Side-chain recognition between an antibody Fv and a bacterial DUF4031 protein

The starting design is an antibody Fv set against a bacterial DUF4031 domain-containing protein. All structures and outcomes here are computed predictions, and none comes from an assay.

Target sequence: MAVYVDSLEEWGWVLRGRVVRSCHLFCDSVDLSELHDLASRIGMRRSWFQTSRAAPHYDLTAARRAAAVQLGAIEVGRRDAVEIWRARRAAVAAVQDEQ

Starting design: VH: EVKLEESGGGLVQAGGSMKLSCVASGFTLSKYDINWVRQSPEKGLEWVAEIQSEEGLGATHYAESVKGRFSISRDDSRSTVYLQMNNLRAEDTGIYYCTRSDKGYRHFFAYWGQGTSVTVSS VL: DIVLTQSPASLAVSPGQRATISCRPSESDEDLMMKGMNWFQQKPGQPPKLLIYALRKRYSGVPARFTGSGSGTDFSLNIHPMEEDDIAMYFCQQKVNEKSTFGGGTKLEIK

Modelled complex:
């Protein structure tokens, strides 16, 4: 299982009165435990977890992105990120059909 | 010119159903998230539903007040977004706007249609 | 869920003076990112129009007399100098945790 970060971009997020660049921290697994573990180790609170996009993720600023990479997160471009999200969504659907 | 045109509103009995359409022109619909926002004198502006772009894999999200009753969908080949409204209640009465972000989802609600009026009678 | 409380509900301001509209989220976290605070203007018979996004950035075509500010649980839209063309309803809005929320609105009138 792997955890990934995509590129820092201006997504319109504001932190402490300032516009910030951010990226997405996400994984390729139906089981999210490794994603949450890595997020906790870089100082993210569980309440910051997002499910509003194609994949469950955390939004990271530059400092936390660098920390995630040091802990083994794999840097990916946007095209590869979308393919990972698509593959994970298909895997989630397959588990739900078995139930 | 970016343009959003809502249609399908009107008068409906409580418990009934209605389907709204939002026809997009002047941009490639599949590249953008689309939202429905409604407005009433009593509640003001109220976000209703979102459907994400192709890049967001068409993910949908709903306000708690409509979850289970409303369904948003898109047909990018027809440049149209739909809002299916079931089990309508008096509190669903209002003007329904279709909205688009600017430059992906970075500026929410940058473009608005003129709205379509929905009246739910008891 | 976060509720945005706008105040005042109605405000009358003389032309040339300063109008200040407040927006207060029910919850705040110093380290929580949000999309907003955004501000919209709505004139009678028209859809809302985006004025301010990402706290203080003016959308295209919006005059410099409109400014946004704030942090935490205290955000404001400032209009100075007030002009007759600014008579409208004003709404704040933010997106947090997948959900968009609007304030209840403030009616701005000529005093």
């Amino acid at each position: 299982m792997a955890v990934y970060v995509d590129s820092l971009e201006e997504w319109g997020w504001v932190l402490r009165g300032r516009v910030v660049r951010s990226c997405h921290l996400f994984c390729d697994s139906v089981d999210l435990s490794e994603l949450h573990d890595l997020a906790s180790r870089i100082g993210m609170r569980r309440s910051w977890f997002q499910t509003s996009r194609a994949a469950p993720h955390y939004d990271l600023t530059a400092a936390r992105r660098a920390a995630a990479v040091q802990l083994g997160a794999i840097e990916v471009g946007r095209r590869d990120a979308v393919e990972i999200w698509r593959a994970r969504r298909a895997a989630v659907a397959a588990v739900q059909d078995e139930q | 010119e970016v343009k959003l045109e809502e249609s399908g509103g009107g008068l409906v009995q409580a418990g009934g159903s209605m389907k709204l359409s939002c026809v997009a022109s002047g941009f490639t619909l599949s590249k953008y998230d689309i939202n429905w926002v409604r407005q009433s004198p009593e509640k003001g502006l109220e976000w209703v539903a979102e459907i994400q772009s192709e890049e967001g894999l068409g993910a949908t999200h709903y306000a708690e007040s409509v979850k289970g009753r409303f369904s948003i969908s898109r047909d990018d080949s027809r440049s149209t977004v739909y809002l299916q409204m079931n089990n309508l209640r008096a509190e669903d009465t209002g003007i329904y706007y279709c909205t688009r972000s600017d430059k992906g989802y970075r500026h929410f609600f940058a473009y608005w249609g003129q709205g379509t009026s929905v009246t739910v009678s008891s | 869920d976060i509720v945005l409380t706008q105040s005042p509900a109605s405000l009358a301001v003389s032309p040339g003076q300063r109008a200040t509209i407040s927006c207060r989220p029910s919850e705040s976290d110093e380290d929580l990112m949000m999309k907003g605070m955004n501000w919209f203007q709505q004139k009678p018979g028209q859809p809302p129009k985006l004025l301010i996004y990402a706290l203080r950035k003016r959308y295209s075509g919006v005059p410099a007399r409109f400014t946004g500010s704030g942090s935490g649980t205290d955000f404001s839209l400032n209009i100075h100098p007030m002009e007759e063309d600014d008579i409208a309803m004003y709404f704040c809005q933010q997106k947090v945790n997948e959900k968009s929320t609007f304030g209840g609105g403030t009616k701005l009138e000529i005093k």

Heavy- and light-chain residues carry the prefixes H: and L: and are numbered sequentially along each chain, while target residues have no prefix. CDR-H2 rests against a target helix, where H:Leu57 touches Trp85, Arg86 and Arg89. CDR-L1 lies along the loop from Trp11 to Arg16 and forms salt bridges with Arg16 and Arg45, and CDR-L3 meets Gln50 through Ser52. Each variant is built on and compared with the working design, the best so far.

H:Ser53Lys + H:Tyr105Leu ranks worse than the starting design. Neither original residue, in CDR-H2 and CDR-H3 respectively, touches the target steadily, and the variant cannot be placed with confidence, so contacts offer no explanation.

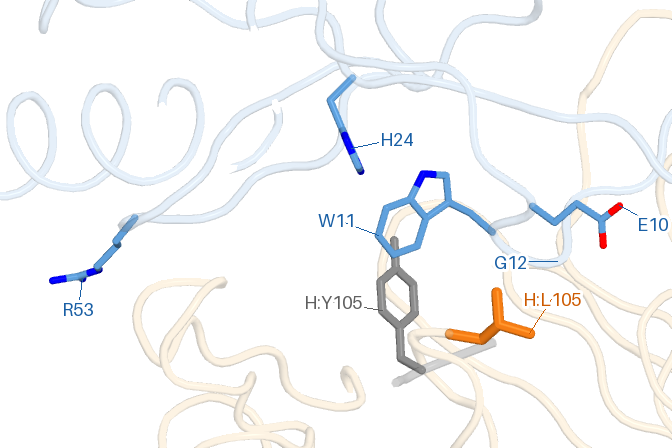
H:Tyr105Leu near Glu10, Trp11 and Gly12, with the old side chain in gray, the new one in orange and target residues in blue. Dashes in these pictures mark polar contacts in a single prediction; the text goes by what most predictions agree on, which may be fewer bonds.

For H:Glu55Asp + H:Gly56Phe in CDR-H2, the predicted effect is positive. The shorter aspartate gives up Val82 and a salt bridge with Arg78, instead hydrogen-bonding to Arg78 through its backbone. Where glycine hardly reached the target, phenylalanine settles against Trp11, His24 and Trp85. Aromatic packing plausibly outweighs the lost ion pair, although the substitutions are not tested apart. Both enter the working design.

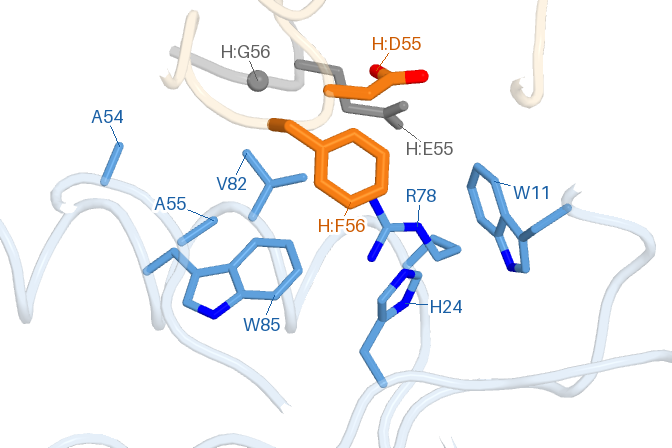
H:Gly56Phe and H:Glu55Asp with Trp11, His24, Arg78 and Trp85.

With L:Leu32Arg in CDR-L1, the modelled interaction gets stronger. Arginine preserves leucine's packing on Trp48 and adds hydrogen bonds to Ser47, including its backbone. A long side chain with a polar tip seems suited to an aromatic surface bordered by hydrogen-bond acceptors. The substitution is kept.

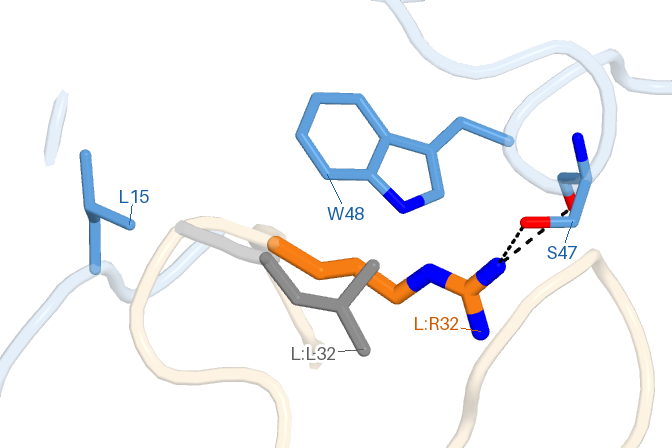
L:Leu32Arg beside Ser47 and Trp48.

H:Leu57Gln ranks far worse. Glutamine still lies against Trp85, Arg86 and Arg89, but replaces packing on Val82 with a hydrogen bond to its backbone. The patch, formed partly by the hydrocarbon stems of arginines, probably prefers a nonpolar partner.

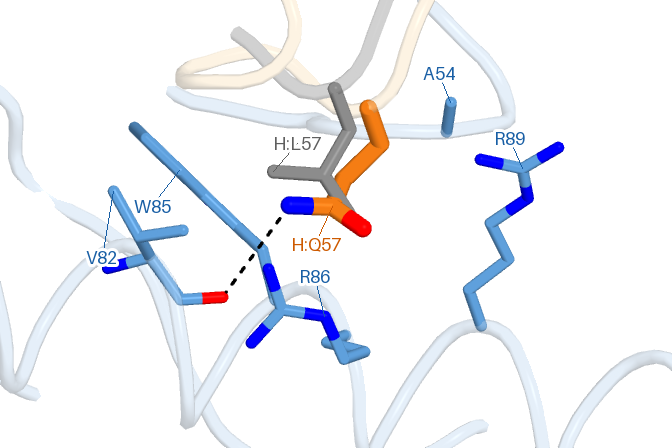
H:Leu57Gln among Val82, Trp85, Arg86 and Arg89.

H:Asp55Leu + H:Leu57Ser + H:Tyr105Asp + L:Lys57Arg is greatly inferior by the score. No reliable pose emerges. Shrinking H:Leu57 and removing the H:Tyr105 ring, which by now rests on Trp11, could each cost packing, but the cause remains unresolved.

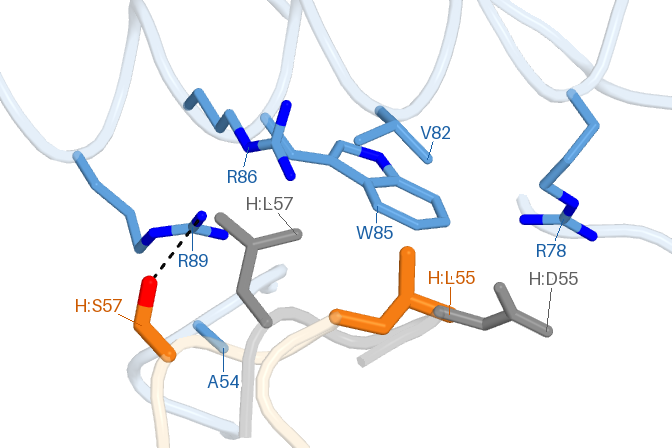
H:Leu57Ser and H:Asp55Leu near Arg78, Val82 and Trp85.

The predicted effect of L:Met33Pro + L:Met34Val + L:Lys35Gln + L:Glu98Thr is negative. In CDR-L1, methionine 33 spans Trp13, Leu15, Val20, Ser22, Asp59 and Leu60, whereas proline reaches only Trp13, Leu15 and Thr61. Positions 34 and 35 keep their contacts, and threonine 98 loses a backbone hydrogen bond to Gln50. Shallower filling of the methionine's pocket is one likely cost.

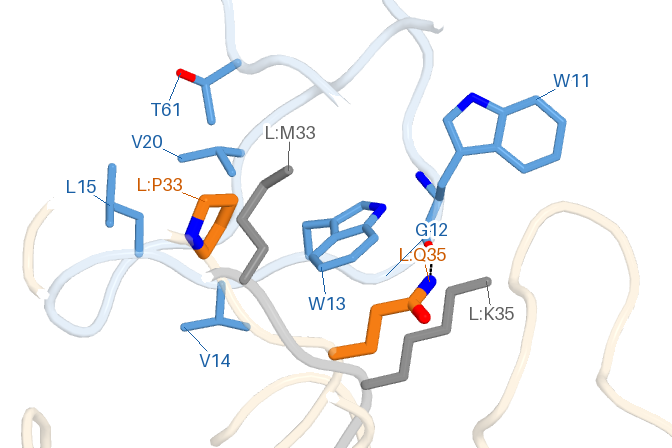
L:Met33Pro and L:Lys35Gln along Trp11 to Leu15.

L:Asn97Lys in CDR-L3 makes the modelled interaction weaker. Lysine retains the hydrogen bond to the Ser47 backbone but loses the one to Gln50. A short amide, able to both donate and accept, may fit this polar edge better.

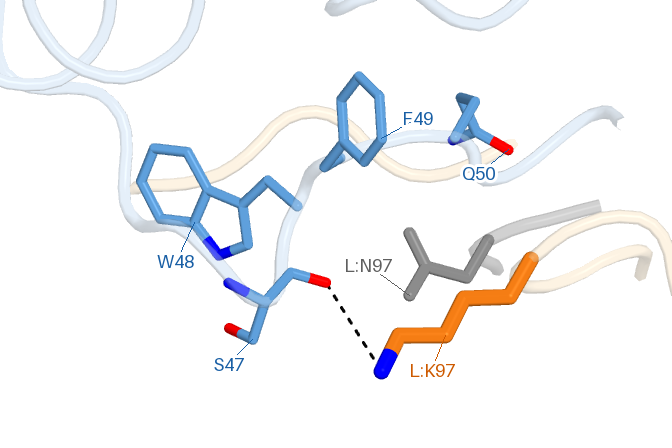
L:Asn97Lys with Ser47 and Gln50.

L:Met33Gln + L:Glu98Arg ranks much worse. Glutamine hydrogen-bonds to Asp59 but no longer packs on Leu15, Val20, Ser22 or Leu60, while arginine only grazes Gln50. The new polar bond apparently cannot repay these combined losses.

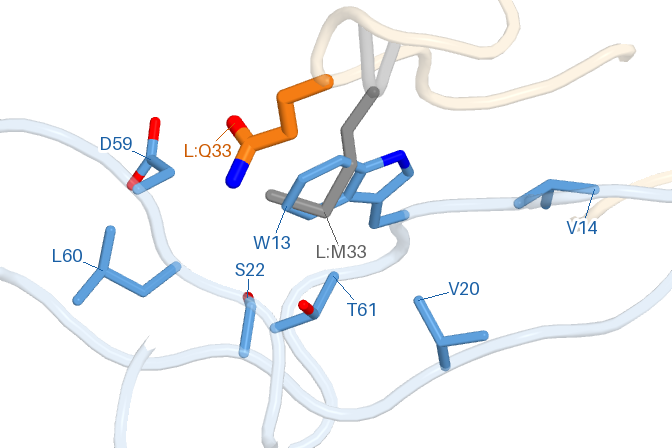
L:Met33Gln near Trp13, Val20, Asp59 and Leu60.

For H:Phe56Ile + H:Tyr105Ser + L:Met33Trp + L:Lys95Phe, the predicted effect is strongly negative. The variant removes heavy-chain rings from Trp11 and puts a bulky indole in place of the pocket methionine. Its pose is too uncertain to show which change matters.

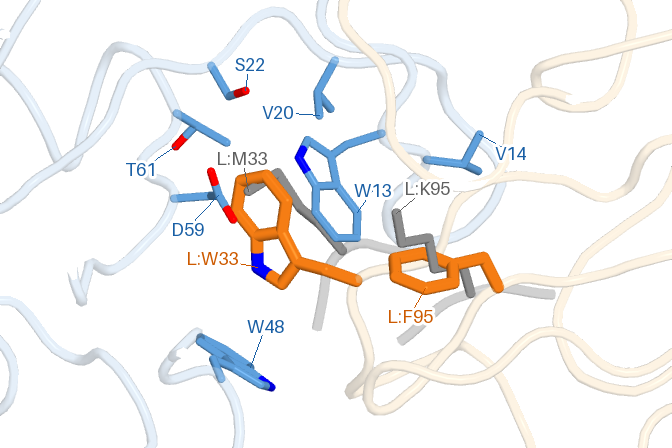
L:Met33Trp and L:Lys95Phe around Trp13, Val20 and Trp48.

H:His107Phe + L:Lys35Gln + L:Lys57Tyr + L:Val96Tyr is far superior by the score. In CDR-H3, phenylalanine covers Gly12, where histidine had no steady contact, and nearby H:Tyr105 gains a hydrogen bond to Glu10 and packing on Gly12. In CDR-L2, tyrosine lies on Val19, which lysine only brushed. Glutamine 35 stays on Trp13 but releases Trp11 and Gly12, position 96 still makes no steady contact, and L:Arg32 loses its bond to the Ser47 backbone. Better coverage of the loop, and fewer lysines facing an arginine-rich target, may both help, but no substitution can be credited alone. All four are carried forward.

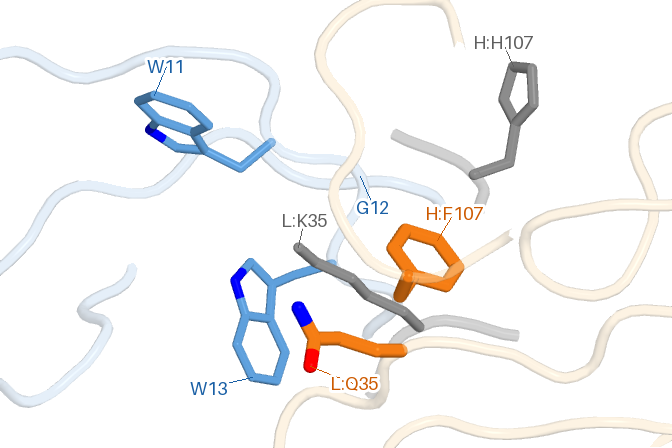
L:Lys35Gln and H:His107Phe beside Trp11, Gly12 and Trp13.

With H:Lys103Gly + L:Arg32Lys + L:Met33Pro + L:Asn97Lys, the modelled interaction gets much weaker. Lysine 32 leaves Trp48, proline touches only Trp13 and Asp59, and the L:Asp29 salt bridge with Arg45 disappears. Position 103 stays out of steady contact. Lysine 97 gains hydrogen bonds to the Ser47 and Phe49 backbones, seemingly too little to offset the loosened CDR-L1.

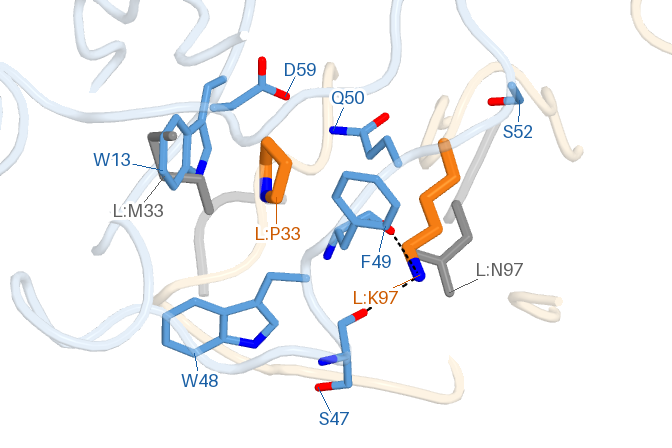
L:Met33Pro and L:Asn97Lys with Trp13, Ser47, Phe49 and Asp59.

H:Asp55Asn + H:Tyr105Arg + H:Phe107Trp + L:Asp31Val ranks far worse. Asparagine preserves the backbone bond to Arg78. However, arginine 105 keeps Trp11 while losing Glu10 and Gly12, tryptophan leaves Gly12, and valine cannot form the salt bridge with Arg16. Any of these losses could contribute.

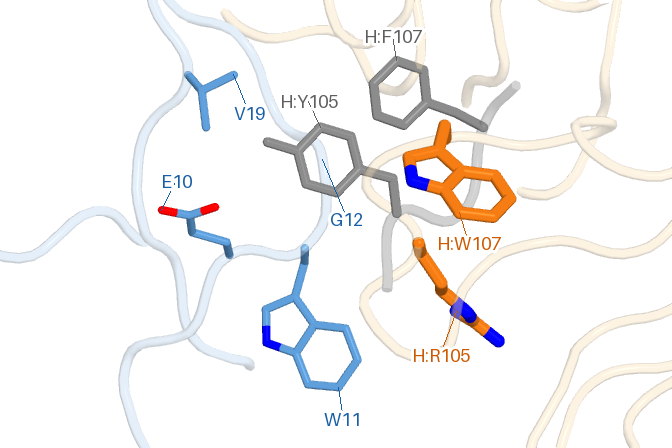
H:Tyr105Arg and H:Phe107Trp near Glu10, Trp11 and Gly12.

H:Asp55His + H:Leu57Asp + H:Phe107Trp + L:Asp29Glu is inferior by the score. Aspartate 57 forms salt bridges with Arg86 and Arg89 but abandons Ala54, Val82 and Trp85. Histidine packs on Trp11 and Arg78, tryptophan remains on Gly12, and glutamate keeps the Arg45 salt bridge. Charge pairing seems an incomplete substitute for leucine's packing, though L:Met33 also loses some contact.

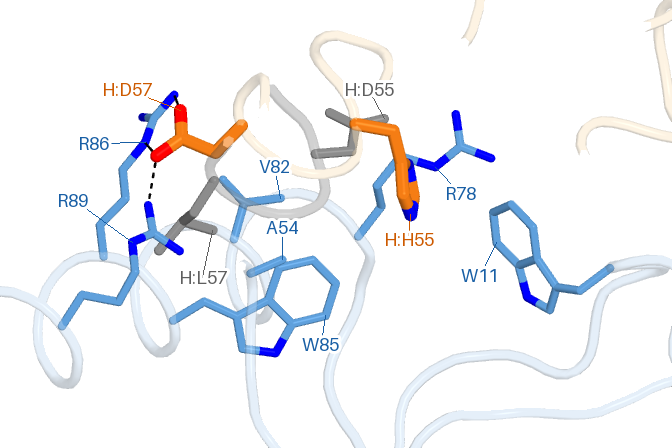
H:Leu57Asp and H:Asp55His with Arg78, Trp85, Arg86 and Arg89.

H:Gln52His + H:Arg106Met + L:Met33Phe + L:Gln35Leu has a strongly negative predicted effect. Histidine gains Arg53 and leucine stays on Trp13, but methionine 106 scarcely reaches Trp11, where arginine had packed. Phenylalanine 33 retains only Leu15, suggesting that a rigid ring cannot follow the pocket as flexible methionine does.

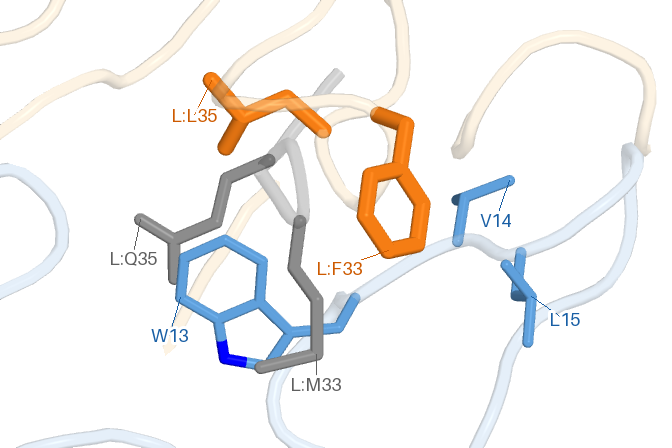
L:Met33Phe and L:Gln35Leu by Trp13, Val14 and Leu15, with the old binder laid onto the new pose.

L:Gly36Leu + L:Arg56Gln makes the modelled interaction far weaker. Leucine adds packing on Gly12 and Trp13, yet H:Tyr105 loses packing on Glu10 and Trp11, and L:Met34 on Val14. Glutamine gives up only a glancing contact with Gly17 and Arg18. The added bulk at position 36 may displace the target loop from its other partners.

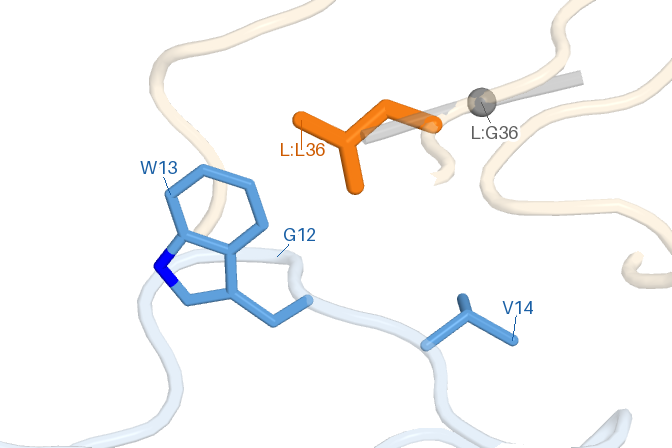
L:Gly36Leu beside Gly12, Trp13 and Val14.

H:Tyr105Met + H:Phe107Tyr ranks worse. Methionine keeps Trp11 but lacks a hydroxyl for Glu10, and neither new residue covers Gly12. Since glycine leaves the backbone exposed, a well-placed flat ring probably suits that spot.

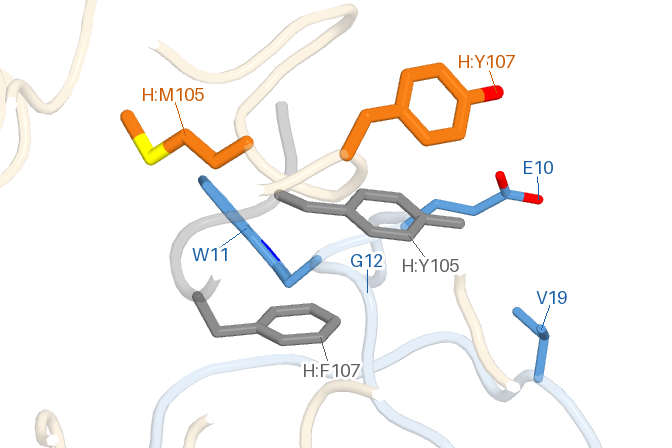
H:Tyr105Met and H:Phe107Tyr near Glu10, Trp11 and Gly12.

The predicted effect of H:Leu57Tyr is strongly negative. Tyrosine touches only Arg86 and Arg89, losing Ala54, Val82, Trp85 and the backbone bond to Arg89. Its neighbor H:Phe56 also leaves Trp11 and His24, so the ring appears too large for the site.

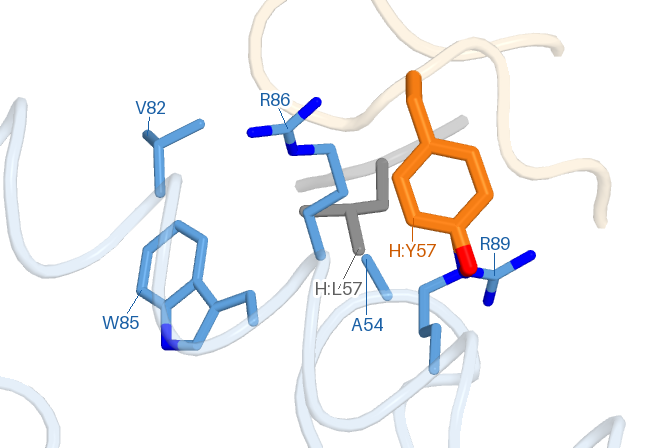
H:Leu57Tyr with Val82, Trp85, Arg86 and Arg89.

The best design overall carries H:Glu55Asp + H:Gly56Phe + H:His107Phe + L:Leu32Arg + L:Lys35Gln + L:Lys57Tyr + L:Val96Tyr. It ranks far better than the start, and its interface is predicted with confidence.

Final design: VH: EVKLEESGGGLVQAGGSMKLSCVASGFTLSKYDINWVRQSPEKGLEWVAEIQSEDFLGATHYAESVKGRFSISRDDSRSTVYLQMNNLRAEDTGIYYCTRSDKGYRFFFAYWGQGTSVTVSS VL: DIVLTQSPASLAVSPGQRATISCRPSESDEDRMMQGMNWFQQKPGQPPKLLIYALRYRYSGVPARFTGSGSGTDFSLNIHPMEEDDIAMYFCQQKYNEKSTFGGGTKLEIK

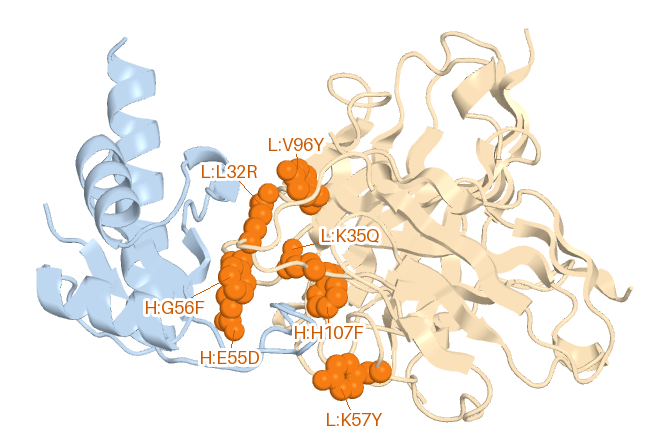
The whole final complex, with the target in pale blue, the binder in pale orange and side chains that differ from the start as orange spheres.

Against this target, the predictions favor closely fitted nonpolar packing with polar contacts at its edges. The clearest preferences, from single substitutions, are leucine at H:57 against Val82 and Trp85, and arginine over leucine at L:32 on Trp48. Asparagine also outranks lysine at L:97, although it hardly touches the target in the final design.

Combined substitutions point, less certainly, to phenylalanine at H:56 among Trp11, His24 and Trp85, tyrosine at H:105 and phenylalanine at H:107 over Glu10 to Gly12, and tyrosine at L:57 on Val19. They also favor flexible methionine at L:33 in the pocket lined by Trp13, Leu15, Val20 and Leu60. Acidic residues at L:29 and L:31 complement Arg45 and Arg16. The predictions argue against polar or aromatic replacements for H:Leu57 and L:Met33, proline at L:33, probably bulk at L:Gly36, and trading fitted packing for an extra hydrogen bond or salt bridge.